The target is a DUF3717 domain-containing protein from Alcaligenaceae. Its site is a mostly helical surface, flanked by loops, and the binder is an antibody Fv.

Target sequence: MDTPITLPELEQAINYWRHRAPSQGDESRLCAQAAALATPYALMIIGHRRDITPAELSQAARAAYQAWLDSRK

Starting Fv: VH: QVQLVQSGAEVKKPGSSVKVSCKASGGIFLLDVFSWVRQAPGQGLEYLGYILPVIDIANYNEKFKGRVTITADKSTSTAYMELSSLRSEDTAVYYCARHNDLYPDPKYDKFVWGQGTMVTVSS VL: DVVMTQSPLSLPVTLGQPASISCRSSQSVLNVLDFNMLNWFQQRPGQSPRRLIYKASNRDSGVPDRFSGSGSGTDFTLKISRVEAEDVGVYYCMQSWNLLLTFGQGTKLEIK

Computed backbone of the complex, before any changes:
């Protein structure tokens, strides 16, 4: 079902994944899940959007978001 | 700590181009906006444009469209600004900055400036 | 294009006295999450700028509490409760509502 995902919820999902796959060196790397979520996040910022539907996300981004939701319970 | 280190000072002739680099460390390159700002001697801050490395989209102040190109190299965590068809009026300190000031997570909500790169355009 | 207008452009202040700088935007800088995307920067002589205030009223890390920001929509103020010698420099407001950032003209603060 296409319950809207808000910018803050998407940010929380990104933060969940970047803390699960920390990296070292000059710049921290993003795991695949965080990177998949960061794309729609950046596009929403440019477009001044406050929410997005799951149907608008890639399969990888939807899976990463759902895993964060599942981790909350 | 989050840092930006820029390439060294340049002296250029009118009509040539300059490319300034901005090496990032201590943060997450993909998640930030990289902006370029210049300051002519004794003058205020003037915005050139930005790049979002995660989606590889750049955008420019209309005043500089056609002369400025901003790019990012994700593999080296380095942003670049190239200004072409240089004139004496382009003499300035060129700054890069990294920021993600749209979100209230204080760990990642920083606005960091590079040390500046003096570009002098003279005959 | 969001035009940012500061006043005053020159601000001589007696050491230990308060200072106040005004910034006005040509349109609202309130974003879709209801944050006022207004920032204040300090540039000391010979240095890169440094962010003092973000989202109109939040002090950045390491910024002394004598600096405060206020305002909403189109009208914003930076206040320094007691000016110190180290506060000499130029202060800029900047909107980040649009990623094509725009700055005010700058306010030069001097100790008289």
């Amino acid at each position: 079902m296409d319950t809207p995902i808000t910018l803050p919820e998407l940010e929380q999902a990104i933060n969940y994944w970047r803390h699960r796959a920390p990296s070292q060196g000059d710049e921290s790397r993003l795991c695949a899940q965080a990177a998949a979520l960061a794309t729609p996040y950046a596009l929403m910022i440019i477009g001044h959007r406050r929410d997005i539907t799951p149907a608008e996300l890639s399969q990888a981004a939807r899976a990463a978001y759902q895993a964060w939701l599942d981790s909350r319970k | 700590q989050v840092q930006l280190v820029q390439s060294g000072a340049e002296v250029k002739k009118p009509g040539s181009s300059v490319k300034v680099s901005c090496k990032a460390s201590g943060g997450i390159f993909l998640l930030d906006v990289f902006s370029w700002v210049r300051q002519a001697p004794g003058q205020g801050l003037e915005y050139l444009g930005y790049i979002l490395p995660v989606i590889d989209i750049a955008n420019y102040n209309e005043k500089f469209k056609g002369r400025v190109t901003i790019t990012a190299d994700k593999s080296t965590s380095t942003a670049y600004m190239e200004l072409s068809s240089l004139r004496s009026e382009d003499t300035a300190v060129y700054y890069c900055a990294r920021h993600n000031d749209l979100y209230p997570d204080p760990k990642y909500d920083k606005f960091v400036w590079g040390q500046g790169t003096m570009v002098t355009v003279s005959s | 294009d969001v035009v940012m207008t500061q006043s005053p452009l020159s601000l001589p202040v007696t050491l230990g006295q308060p200072a106040s700088i005004s910034c006005r935007s040509s349109q609202s800088v309130l974003n879709v999450l209801d944050f006022n995307m207004l920032n204040w920067f300090q540039q000391r002589p010979g240095q890169s700028p440094r962010r003092l205030i973000y989202k109109a009223s939040n002090r950045d890390s390491g910024v002394p509490d004598r600096f405060s920001g206020s305002g909403s929509g189109t009208d914003f103020t930076l206040k320094i409760s007691r000016v110190e010698a180290e506060d000499v420099g130029v202060y800029y407001c900047m909107q980040s509502w649009n990623l094509l950032l725009t700055f005010g003209q700058g306010t030069k603060l001097e100790i008289k």

Every structure and binding effect here is computed, not measured. Numbering is sequential along each chain, rather than by an antibody scheme. Each design is compared with the parent sequence, the best one so far.

The first design is heavy-chain I28T + light-chain L99W. Ile28 lies against target Arg18, Ser28 and Leu30, and Leu99 against target Ile45. With these swaps, predicted binding goes down. Thr28 hydrogen-bonds to Arg18 but leaves Ser28, while Trp99 covers target Ile45 and Ile46. These contacts do not explain the decline.

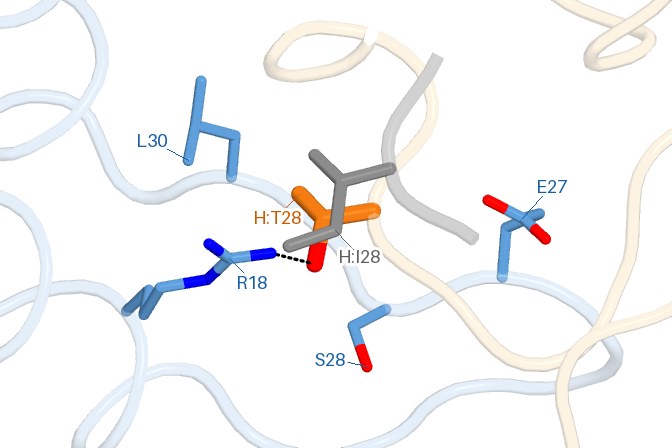
Heavy-chain I28T near target Arg18, Glu27, Ser28 and Leu30, with the old side chain gray, the new one orange and target residues blue. Throughout, dashed lines are the polar contacts of just the one model drawn; the discussion ignores those that don't recur across predictions.

Heavy-chain I57V shortens a CDR-H2 side chain resting on target Ile46. The modelled association is on par with that of the parent sequence, which is kept. Val57 only grazes Ile46, suggesting that this contact contributes little.

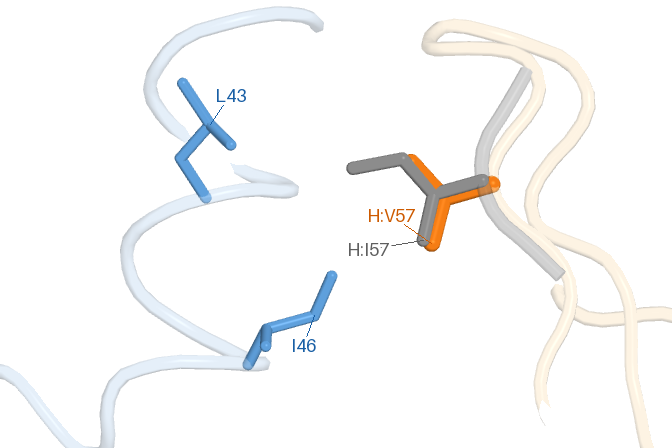
Heavy-chain I57V beside target Leu43 and Ile46.

In heavy-chain V54L + light-chain D34G, Val54 starts against target Ala38, while Asp34 has no stable contact. The prediction: a worse binder. Leu54 still meets Ala38 and Gly34 stays free, but CDR-H1 loses backbone hydrogen bonds to target Asp26 and Ser28. Either leucine's bulk or glycine's flexibility might disturb the fit.

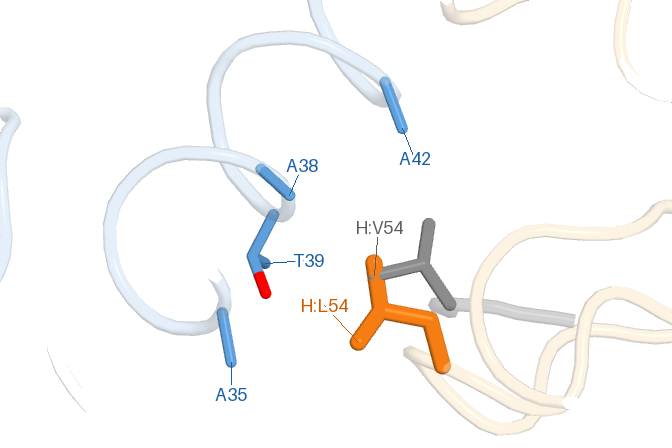
Heavy-chain V54L among target Ala35, Ala38, Thr39 and Ala42.

Heavy-chain I28T + P104D replaces the isoleucine on target Arg18, Ser28 and Leu30, and a CDR-H3 proline that brushes target Glu11. Made in the parent sequence, these swaps boost predicted binding, and both are carried forward. Thr28 hydrogen-bonds to Arg18, and Asp104 gains a backbone hydrogen bond to Glu11. The new bonds may outweigh repulsion between the two acids, though neither swap can be credited alone.

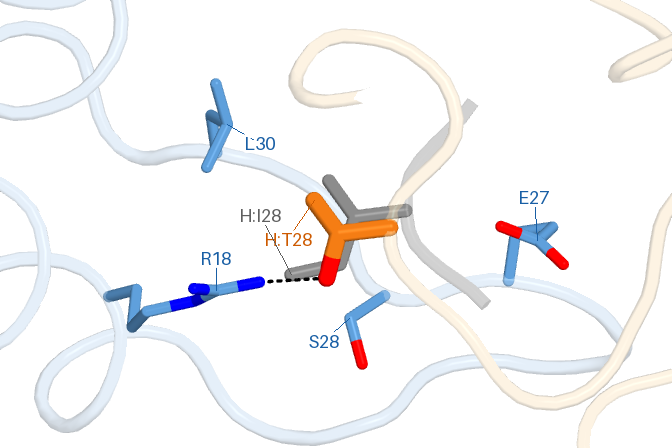
Heavy-chain I28T with target Arg18, Glu27, Ser28 and Leu30.

Heavy-chain R98K + Y108T alters CDR-H3, where Arg98 forms a salt bridge with target Glu27 and Tyr108 leans on target Asn15 and Arg18. Computed binding falls. Neither new residue holds a contact. Lysine keeps the charge but may lack arginine's hydrogen-bonding geometry, and threonine is probably too short to replace the ring.

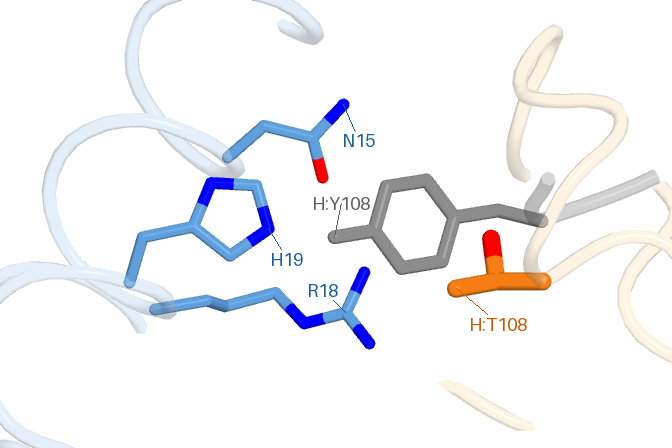
Heavy-chain Y108T near target Asn15, Arg18 and His19.

Heavy-chain F29G removes the side chain from a CDR-H1 residue with a backbone hydrogen bond to target Glu27. Association is predicted to be disfavored relative to the parent sequence. Gly29 loses that bond, and neighboring Thr28 releases target Arg18 and Leu30, although contacts form elsewhere. The phenylalanine probably helps hold the loop in shape.

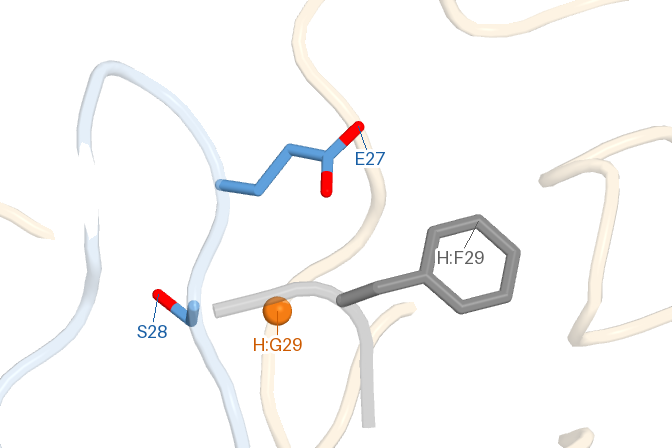
Heavy-chain F29G beside target Glu27 and Ser28.

Heavy-chain R98E + Y108F changes the arginine paired with target Glu27 and the tyrosine on target Asn15 and Arg18. The prediction: a much worse binder. Phe108 keeps the ring's contacts, whereas Glu98 makes none. Charge reversal is the likelier cause, since an acid cannot pair with Glu27, but the swaps are not tested separately.

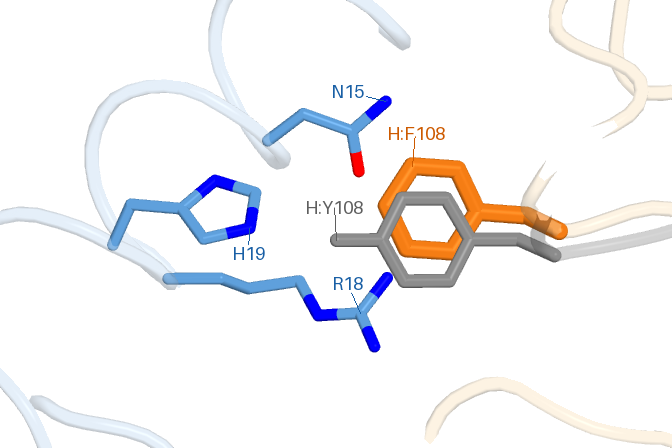
Heavy-chain Y108F near target Asn15, Arg18 and His19.

In heavy-chain I55M + Y103N, the outgoing Ile55 nestles among target Thr39, Ala42 and Leu43, and Tyr103 touches target Glu11 and Tyr41. Introduced into the parent sequence, the pair impairs modelled binding. Met55 loses Ala42, and Asn103 hydrogen-bonds to Glu11 but loses Tyr41. The polar gain apparently does not repay the lost packing.

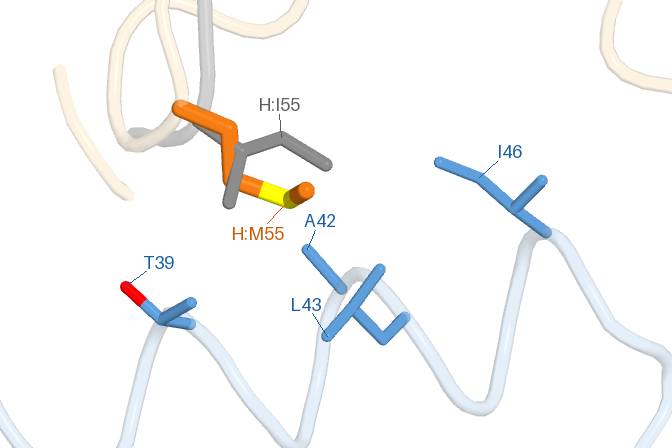
Heavy-chain I55M among target Thr39, Ala42, Leu43 and Ile46.

Heavy-chain G27A + I55F replaces a glycine whose backbone bonds to target Glu27 and Ser28, and the isoleucine on target Thr39, Ala42 and Leu43. Predicted binding drops sharply. The Fv shifts, with Ala27 only skimming Ser28 and Phe55 retaining just Thr39. Extra bulk at either position may force this move, which new light-chain contacts do not appear to offset.

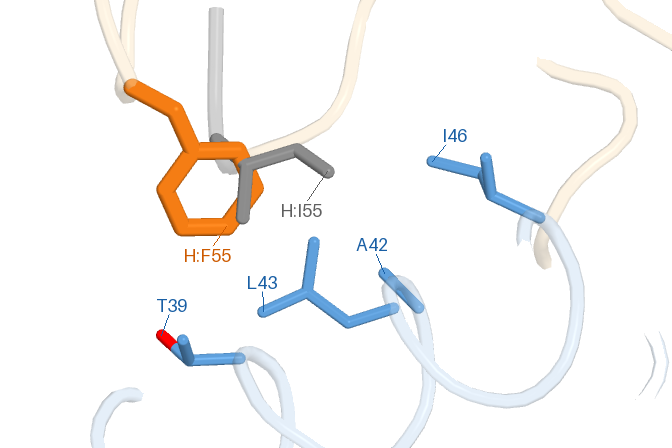
Heavy-chain I55F among target Thr39, Ala42, Leu43 and Ile46.

Heavy-chain D101F changes a CDR-H3 aspartate with no lasting target contact. The computed association is favored over that of the parent sequence, and the swap is carried forward. Phe101 settles against target Tyr41 and Ala42, while neighboring Leu102 moves from target Ile45 to Glu11 and Tyr41. Covering this nonpolar patch with a ring likely outweighs the losses, which include heavy-chain Thr28's hydrogen bond to target Arg18.

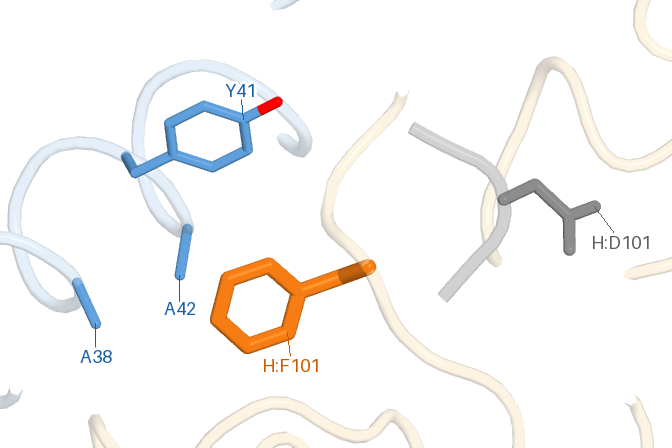
Heavy-chain D101F near target Ala38, Tyr41 and Ala42, with the old binder laid onto the new pose.

Heavy-chain L31Y enlarges a CDR-H1 residue touching target Arg18 and Leu30. The expected result: a weaker binder. Tyr31 keeps Arg18 but loses Leu30, so a compact aliphatic side chain seems to fit better.

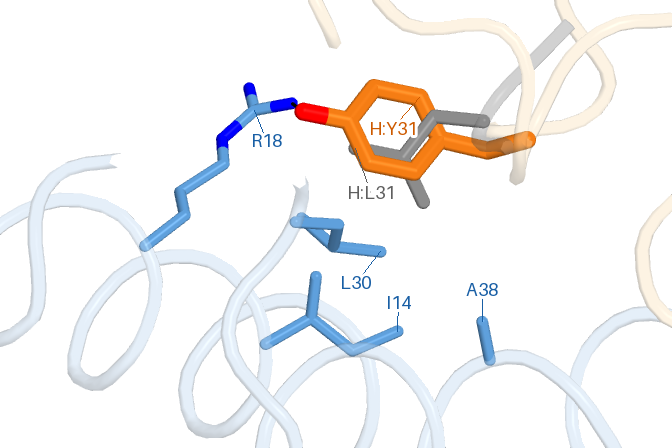
Heavy-chain L31Y with target Ile14, Arg18, Leu30 and Ala38.

In heavy-chain D104P + light-chain N36D, Asp104 begins with a backbone hydrogen bond to target Glu11, and Asn36 with no stable contact. The swaps leave predicted binding about the same, and the parent sequence stays. Pro104, lacking a backbone NH, hardly meets Glu11, Asp36 stays free, and heavy-chain Asp105 loses a salt bridge to target Arg18. Those polar links appear dispensable here, unless Asp36 compensates indirectly.

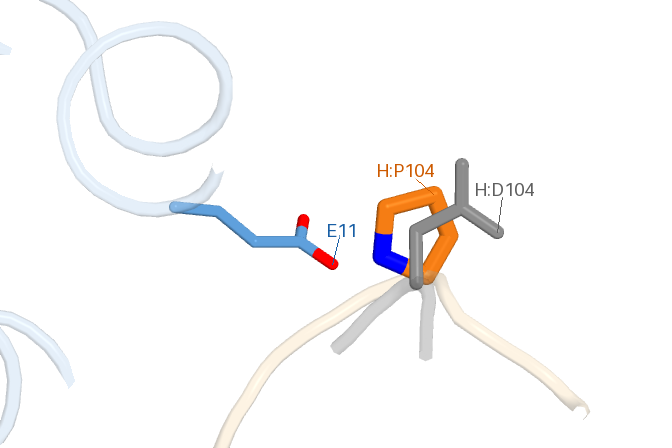
Heavy-chain D104P beside target Glu11.

Light-chain W97Y exchanges the CDR-L3 ring lying on target His48. Modelled binding stays put, and the swap is not kept. Tyr97 also lies on His48, suggesting that either aromatic serves.

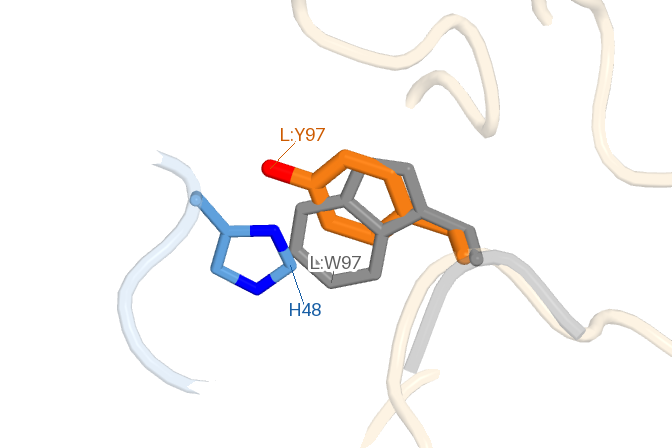
Light-chain W97Y beside target His48.

Heavy-chain F29L + D104G replaces a phenylalanine that now just brushes target Ser28 and the aspartate bonded to target Glu11. Predicted association is strongly disfavored relative to the parent sequence. Leu29 makes no steady contact, Gly104 keeps the backbone bond, and heavy-chain Asp105 parts from target Arg18. The previous design loses that bridge without evident cost, so contacts explain little; less well-supported loops are one possibility.

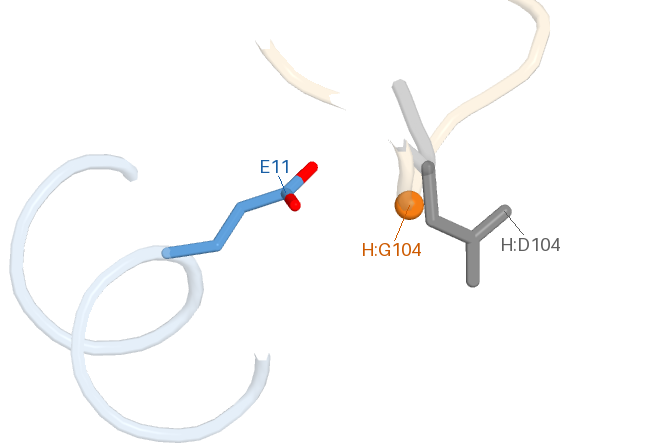
Heavy-chain D104G beside target Glu11.

Heavy-chain V54K + F101T changes the valine on target Ala38 and the phenylalanine on target Tyr41 and Ala42. The prediction: a far worse binder. Lys54 keeps Ala38, reaches target Thr39 and hydrogen-bonds to the backbone of target Ala35, but Thr101 scarcely reaches target Tyr41 and Ile45. Losing the ring probably matters, and a charge on this largely nonpolar helix face may add to the cost.

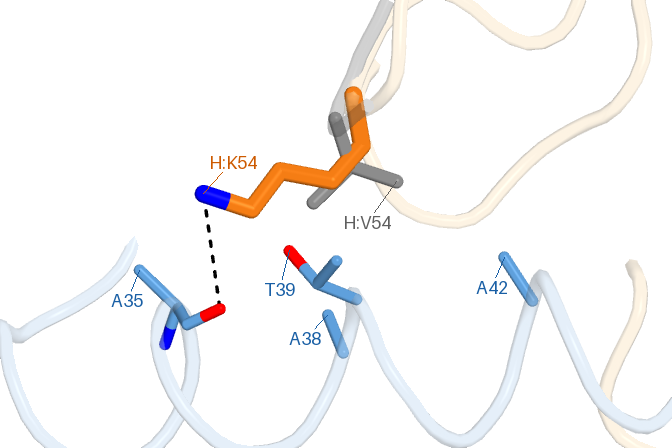
Heavy-chain V54K among target Ala35, Ala38, Thr39 and Ala42.

The best design overall carries heavy-chain I28T + D101F + P104D. It is predicted to bind far better than the starting Fv, with a confidently modelled interface.

Final Fv: VH: QVQLVQSGAEVKKPGSSVKVSCKASGGTFLLDVFSWVRQAPGQGLEYLGYILPVIDIANYNEKFKGRVTITADKSTSTAYMELSSLRSEDTAVYYCARHNFLYDDPKYDKFVWGQGTMVTVSS VL: DVVMTQSPLSLPVTLGQPASISCRSSQSVLNVLDFNMLNWFQQRPGQSPRRLIYKASNRDSGVPDRFSGSGSGTDFTLKISRVEAEDVGVYYCMQSWNLLLTFGQGTKLEIK

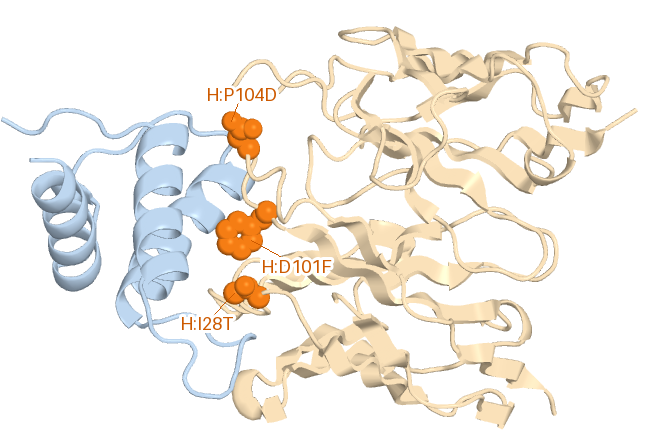
The whole final complex, with the target pale blue, the binder pale orange and side chains that differ from the start as orange spheres.

The predictions favor close nonpolar packing along the target helix from Ala38 to Ile46. On the heavy chain, that means phenylalanine at 101, the only gain traced to a single swap, and compact branched residues at 54 and 55, with isoleucine or valine at 57. Heavy-chain Thr28 and Leu31 cover target Leu30, while Leu102, Tyr103 and Asp104 meet target Glu11 through packing or backbone bonds, and the ring of Tyr108 lies on target Arg18. On the light chain, tryptophan or tyrosine at 97 suits target His48.

The predictions also favor keeping heavy-chain Phe29 and, less certainly, Arg98, although neither holds a steady contact in the final complex. Heavy-chain changes to avoid are glycine at 29 and tyrosine at 31. On the evidence of paired swaps only, the same goes for larger residues at 27 and 54, methionine or phenylalanine at 55, an acid at 98, and small polar replacements for the rings at 101, 103 and 108.